Biochemist: Which surface of the bacterial protein Gsl1434 does this nanobody cover?

The target sequence is MLEYILEFPEQLAGKTPDEIARMIGELPVGWQTETLRKGSKKGQGWVLREYNLEGQPTGRMIRWHPGGGRHGPQPYWRVNTFNGKSDIIC

The starting nanobody is EVQLVESGGGLVQPGGSLRLSCAASGFTIYDYDMSWVRQAPGKGLEWVSYIWAGLNVGNYADSVKGRFTISRDNSKNTLYLQMNSLRAEDTASYYCARRGRGGRYGGVWGQGTLVTVSS

Folding the sequences together gives this model.
Amino acid sequence: MLEYILEFPEQLAGKTPDEIARMIGELPVGWQTETLRKGSKKGQGWVLREYNLEGQPTGRMIRWHPGGGRHGPQPYWRVNTFNGKSDIIC
Amino acid sequence: EVQLVESGGGLVQPGGSLRLSCAASGFTIYDYDMSWVRQAPGKGLEWVSYIWAGLNVGNYADSVKGRFTISRDNSKNTLYLQMNSLRAEDTASYYCARRGRGGRYGGVWGQGTLVTVSS
Repeated sequence: MLEYILEFPEQLAGKTPDEIARMIGELPVGWQTETLRKGSKKGQGWVLREYNLEGQPTGRMIRWHPGGGRHGPQPYWRVNTFNGKSDIIC
Repeated sequence: EVQLVESGGGLVQPGGSLRLSCAASGFTIYDYDMSWVRQAPGKGLEWVSYIWAGLNVGNYADSVKGRFTISRDNSKNTLYLQMNSLRAEDTASYYCARRGRGGRYGGVWGQGTLVTVSS
């Protein structure tokens, strides 16, 4: 499920972190759950980030931002893959 | 100083129920992905259930779906596994584990609590 979401990030539209967590099930090896690291919502949000065996980020990530920051009041998703980036408004 | 201590295991008949507890110290349980893992006598580790850091959402192995419920009480810094409709194949030592960065095997583990399901 996680790889499917990375390939087709539009699947995130209108979904909450709770709904996506249920769809993913067990988090694959190398992925870790984090919170937002910067901005007015630091310590909030929901971030899934992939790490390699050396503990370094691979660049793949799924992030939910609760909104109310510089991009307006609506929550949104950001997905980074090896093939590019996507922003999805909830 | 980081510790996980499981309790609540015991002998129970098939169809019975138990609730396992995992008391955490040295860290805040809500901030970490937490798991229950079991090991049947003479067998390897089997993942049972998982609760997401920062959410109240659990996930389950197919073998326990509908019978087991993972939860936590953040005020007590304690993880729970409610086990219902127990079967002989659920006999195992049950461990709680904090997910380690970069892999599921690098985390903090408890000492385990034995659950025996027998007539």

Structural biologist: It covers a helix, the loop that follows and several neighbouring strands. Every structure and outcome here is computed, with no affinity measured. Numbering runs sequentially along each chain, not by an antibody scheme.

Biochemist: Taking the starting nanobody as the incumbent, what does its CDR2 replacement V57K do?

Structural biologist: It is predicted to be damaging. V57 rests against the target's helix at D18, A21 and R22, and the mutant has no reliable pose. A long, charged lysine may fit poorly there.

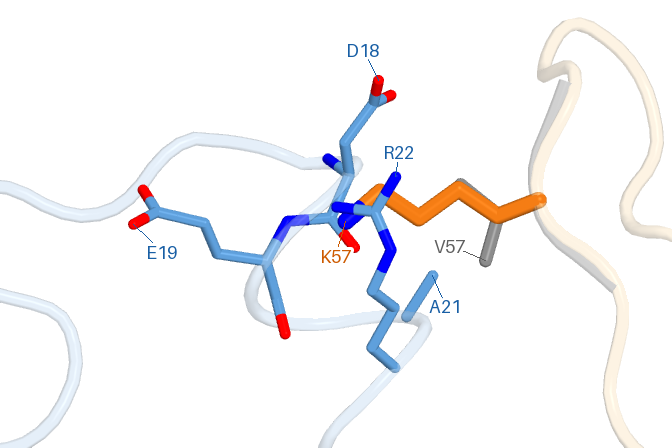
V57K beside target D18, A21 and R22, with the old side chain gray, the new one orange and target residues blue. In every panel, a dashed line is a polar contact in that particular model; the text goes by what most predictions agree on, which may be fewer bonds.

Biochemist: And Y50V+R101S, in CDR2 and CDR3?

Structural biologist: That mutant is inferior by the score. Y50 only grazes target G25, L27 and T33, while R101 packs and hydrogen-bonds with target Y51. The new pose is uncertain, and neither replacement can be blamed alone.

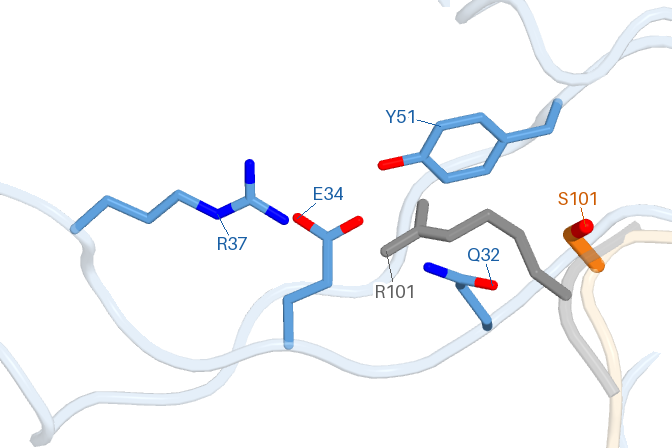
R101S near target Q32, E34 and Y51.

Biochemist: What about W52F in CDR2?

Structural biologist: It is predicted to bind more tightly and becomes the incumbent. Tryptophan contacts target A21, I24, L27, W46 and L48; phenylalanine keeps A21, L27 and W46 and adds T33. The smaller ring may settle more easily into this hydrophobic patch.

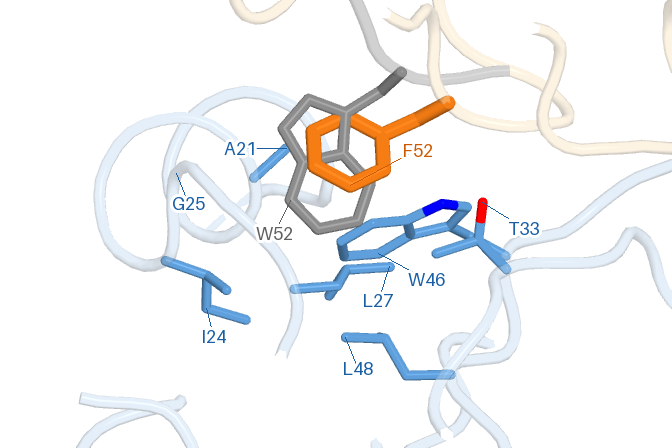
W52F among target A21, L27, T33 and W46.

Biochemist: How does nearby G54F fare?

Structural biologist: It is far superior by the score and is carried forward. Glycine hardly reaches target T35, whereas phenylalanine lies along T33, E34 and T35. Covering that exposed stretch probably outweighs the packing that binder R101 loses.

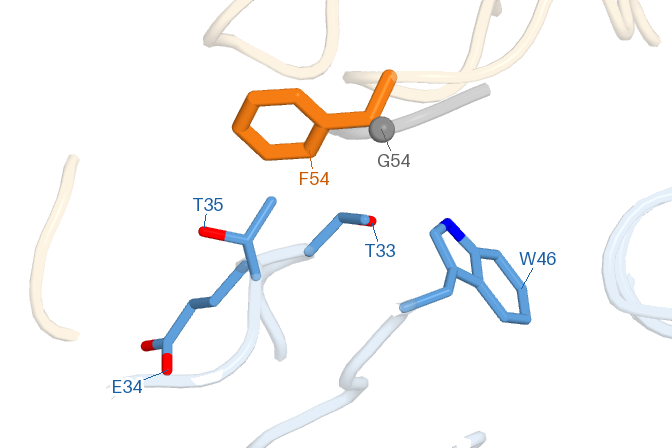
G54F alongside target T33, E34 and T35.

Biochemist: What happens with D33Y in CDR1?

Structural biologist: It is predicted to be severely damaging. Aspartate hydrogen-bonds to the side chain and backbone of target T33. Tyrosine instead packs on target L27 and bonds to its backbone, while binder W47, Y50 and F52 each lose a contact. Its bulk may displace them.

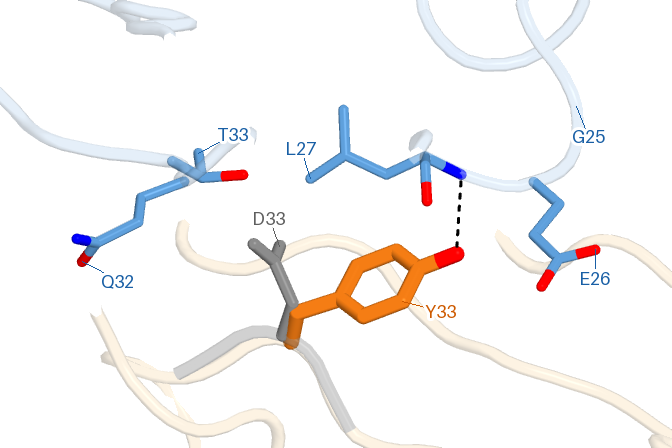
D33Y near target L27 and T33.

Biochemist: Returning to position 57, what about V57H?

Structural biologist: The mutant is predicted to bind more weakly. Histidine merely brushes target D18 and R22 and loses A21, although other CDR2 residues gain contacts. Together with the lysine result, this suggests the helix prefers a compact, nonpolar partner.

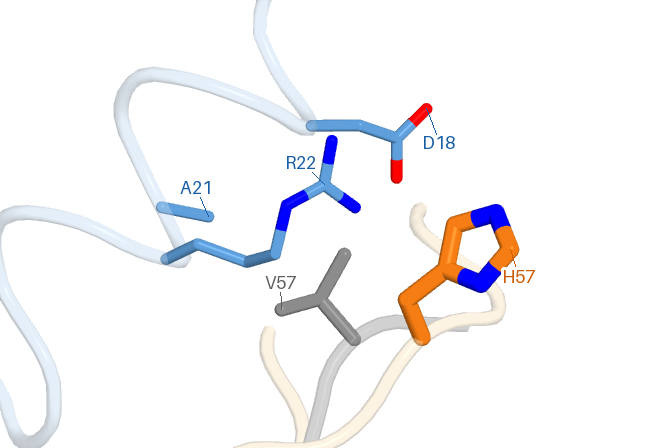
V57H beside target D18, A21 and R22.

Biochemist: And F52Y?

Structural biologist: It is predicted to be tolerated, scoring about the same, so F52 stays. Tyrosine retains most of the packing and hydrogen-bonds to the backbone of target G25, but binder N59 loses its bond there. That looks like an even trade.

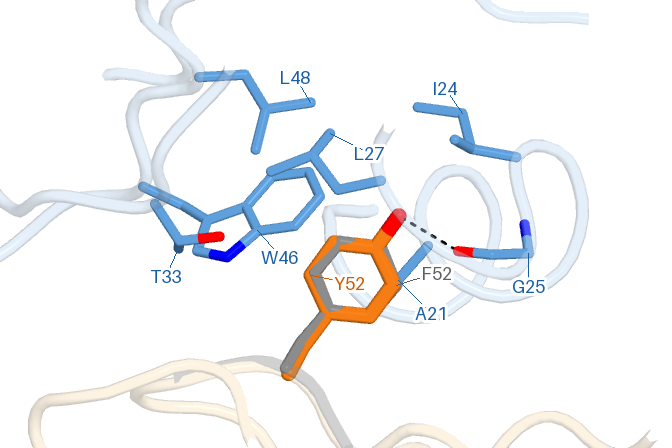
F52Y among target A21, G25, L27 and W46.

Biochemist: What does F52D do?

Structural biologist: It is far inferior by the score, and no dependable pose emerges. The incumbent's ring touches target A21, I24, G25, L27 and W46. Aspartate would remove that packing and put a charge in nonpolar surroundings.

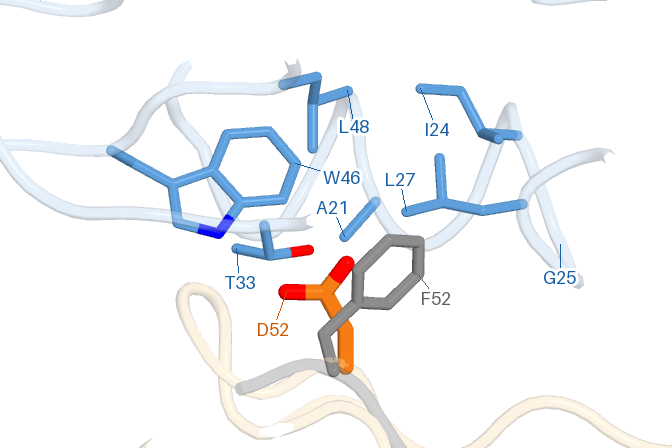
F52D among target A21, I24, L27 and W46.

Biochemist: What comes of R101T in CDR3?

Structural biologist: This replacement is predicted to be advantageous and joins the incumbent. Arginine by now packs only against target Q32. Threonine touches G30, Q32 and Y51 and forms a backbone-to-backbone hydrogen bond with G30. Binder R104 also gains a salt bridge to target E26, though D33 and R99 each lose a hydrogen bond. The shorter side chain may let CDR3 sit closer.

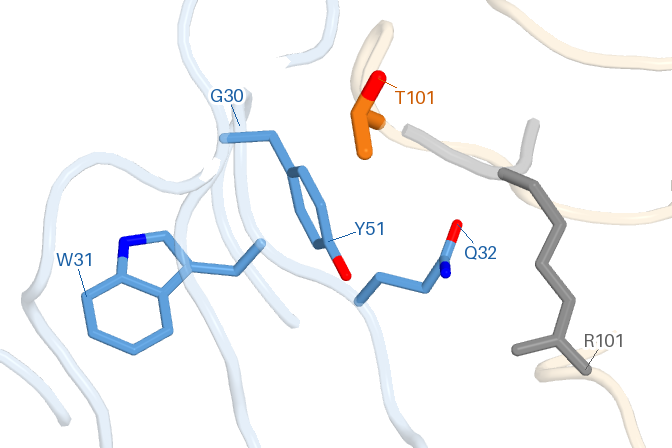
R101T near target G30, Q32 and Y51.

Biochemist: How about F54D?

Structural biologist: Predicted binding is much weaker, with no trustworthy pose. The ring's packing along target T33 to T35 would disappear, and E34 might repel the aspartate.

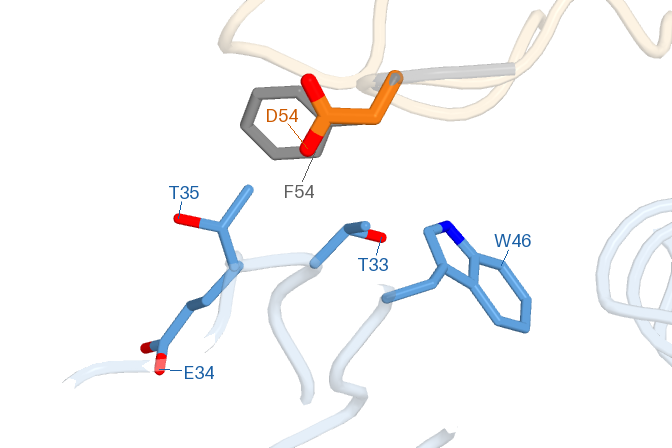
F54D alongside target T33, E34 and T35.

Biochemist: And R104Y, further along CDR3?

Structural biologist: By the score it is inferior. Tyrosine still packs against target E26, but a hydrogen bond replaces the salt bridge, and binder T101 loses its packing on target G30. The positive charge seems useful.

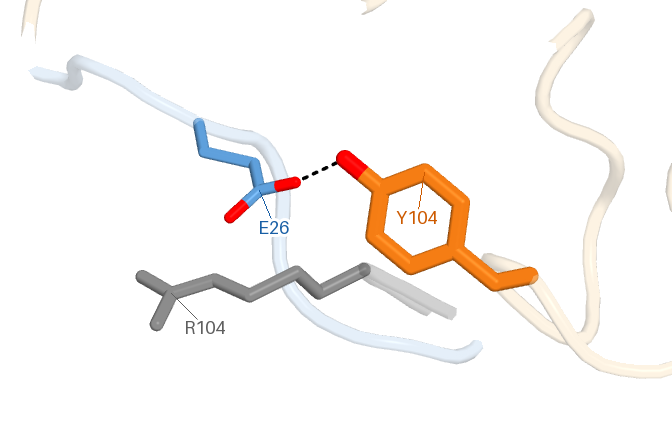
R104Y beside target E26.

Biochemist: What about F54P+N59L in CDR2?

Structural biologist: The pair is predicted to be very damaging, and the mutant cannot be placed confidently. Proline removes the ring covering target T33 to T35, and leucine's side chain cannot reproduce N59's hydrogen bonds to the backbone of target A21 and G25. Either could be responsible.

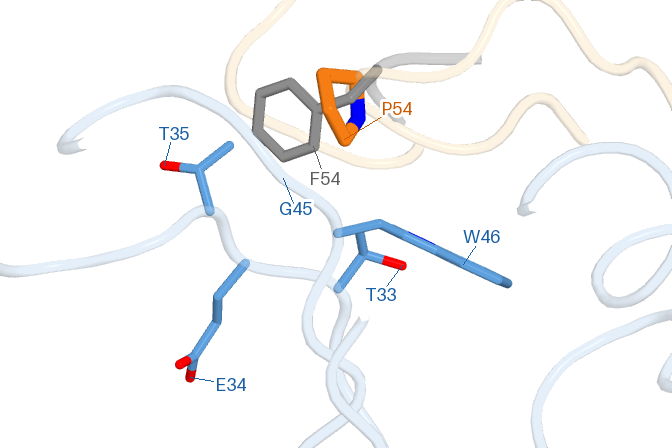
F54P alongside target T33, E34 and T35.

Biochemist: And L55R+G103W, across CDR2 and CDR3?

Structural biologist: This mutant is predicted to bind far more weakly and lacks a reliable pose. L55 packs against target P17 and W46, while G103 just skims target V29. Charge at the first site or bulk at the second could explain it.

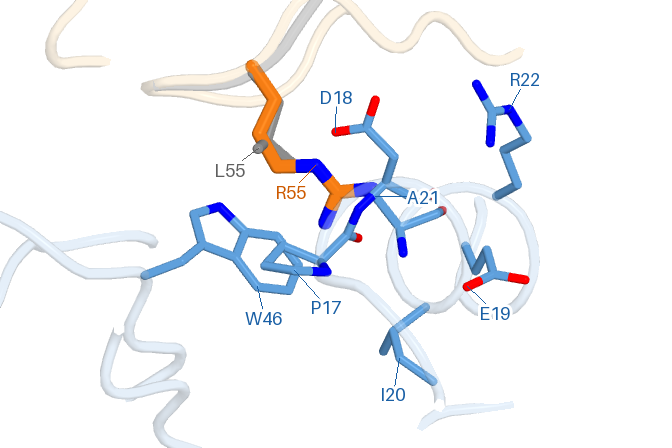
L55R near target P17 and W46.

Biochemist: How does F52I compare?

Structural biologist: It is greatly inferior by the score, with its pose unresolved. Hydrophobicity alone seems insufficient: branched isoleucine probably cannot span target A21, L27 and W46 as a flat ring does.

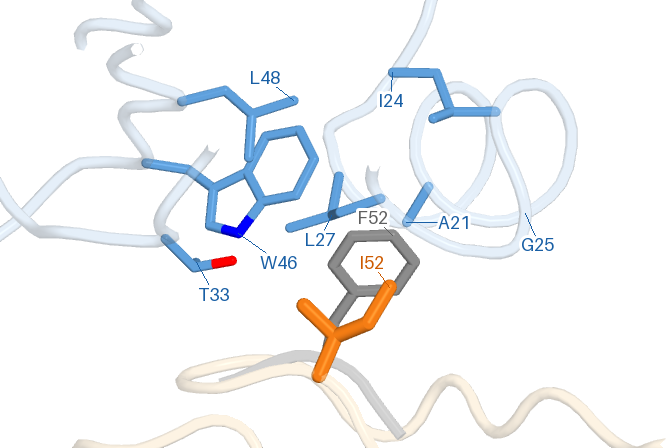
F52I among target A21, L27 and W46.

Biochemist: And the reversion F52W?

Structural biologist: Weaker binding is predicted. Tryptophan keeps the ring's contacts and hydrogen-bonds to the backbone of target A21 and G25, but binder N59 loses both of those bonds and Y50 loses target L27. The larger ring appears to gain at its neighbours' expense.

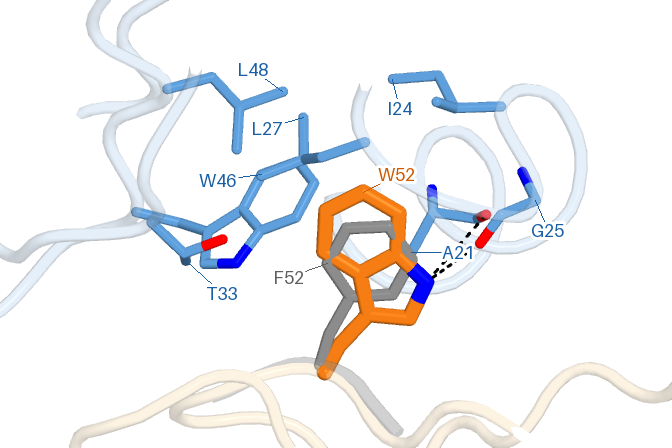
F52W among target A21, G25, L27 and W46.

Biochemist: What does R104L do?

Structural biologist: It is predicted to be damaging. Leucine leaves target E26 and only grazes target G55. CDR3 gains hydrogen bonds to target W31 and Q32, but R104 and R99 no longer form salt bridges with E26, and T101 loses target G30. As with tyrosine, the missing charge probably matters.

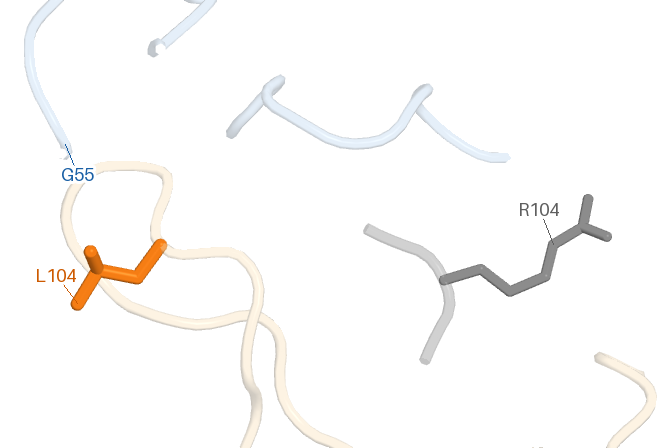
R104L near target G55.

Biochemist: What about F52Y+F54Y?

Structural biologist: The combination is inferior by the score. Both rings keep most or all of their packing, and Y52 again bonds to target G25. Binder R99 gains contacts, but N59 loses its bonds to target A21 and G25, and A53 its backbone bond to target W46. F52Y alone is tolerated in an earlier incumbent, so suspicion falls on F54Y or the pairing, without proof.

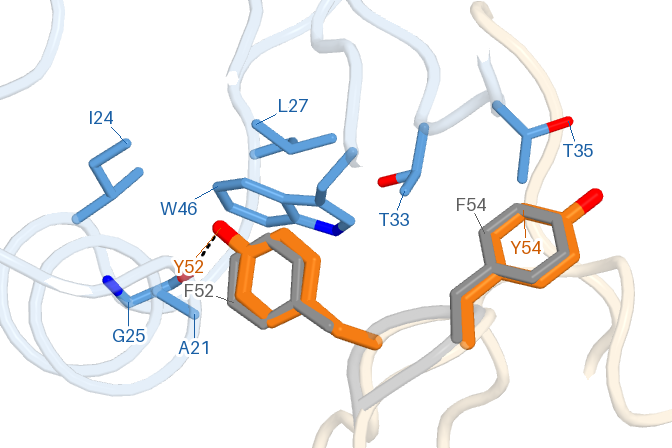
F52Y+F54Y near target G25, L27, T33, T35 and W46.

Biochemist: And Y50M+L55I in CDR2?

Structural biologist: That mutant is predicted to bind more tightly and takes over as the incumbent. M50 contacts target E26 and L27, and I55 contacts target P17 and W46, just as their predecessors do. Binder D33 regains its bond to the backbone of target T33, while F52 loses target G25. These small shifts do not clearly explain the gain, and neither replacement can take sole credit.

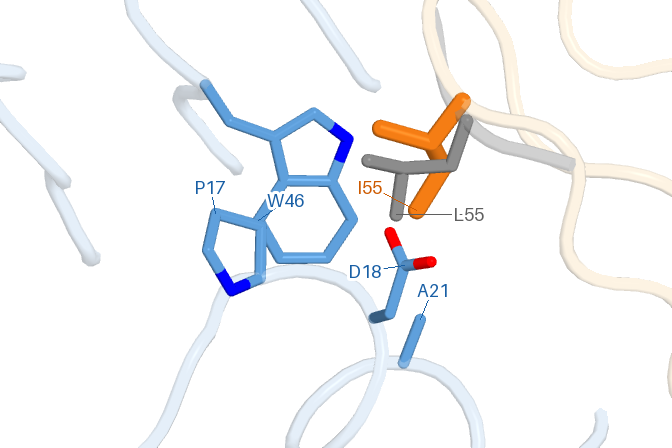
L55I near target P17 and W46.

Biochemist: Which design comes out best overall?

Structural biologist: This last one, carrying Y50M+W52F+G54F+L55I+R101T. It is far superior to the start by the score, and its interface is predicted with confidence.

Its sequence is EVQLVESGGGLVQPGGSLRLSCAASGFTIYDYDMSWVRQAPGKGLEWVSMIFAFINVGNYADSVKGRFTISRDNSKNTLYLQMNSLRAEDTASYYCARRGTGGRYGGVWGQGTLVTVSS

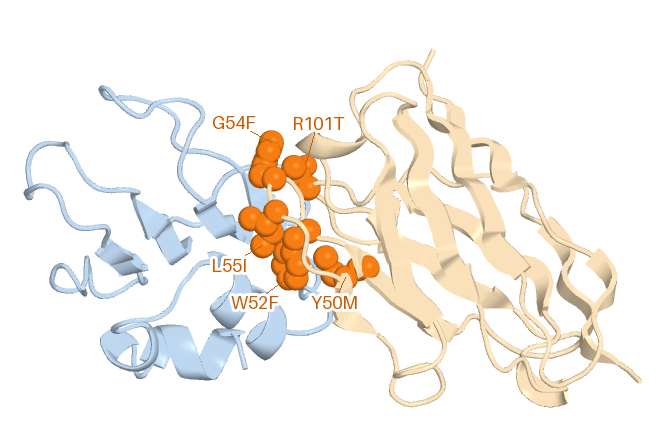
The final complex, with the target pale blue, the binder pale orange and side chains that differ from the start as orange spheres.

Biochemist: So what does this target want from a binder?

Structural biologist: The predictions favor a largely nonpolar CDR2. Binder position 52 suits a six-membered aromatic ring against target A21, L27 and W46, and position 54 a phenylalanine along T33 to T35. Valine at 57 fits the helix. Methionine at 50 and isoleucine at 55 are favored as a pair.

Around that core, they favor aspartate at binder 33 bonding to target T33, threonine at 101 against Q32 and Y51, and arginine at 104 paired with E26. Binder N59 and R99 hydrogen-bond to the target's backbone, though neither is changed in isolation.

They disfavor aspartate at binder 52 or 54, isoleucine or tryptophan at 52, tyrosine at 33, larger polar side chains at 57 and loss of the charge at 104. A new contact seems worth little when it costs neighbouring residues theirs.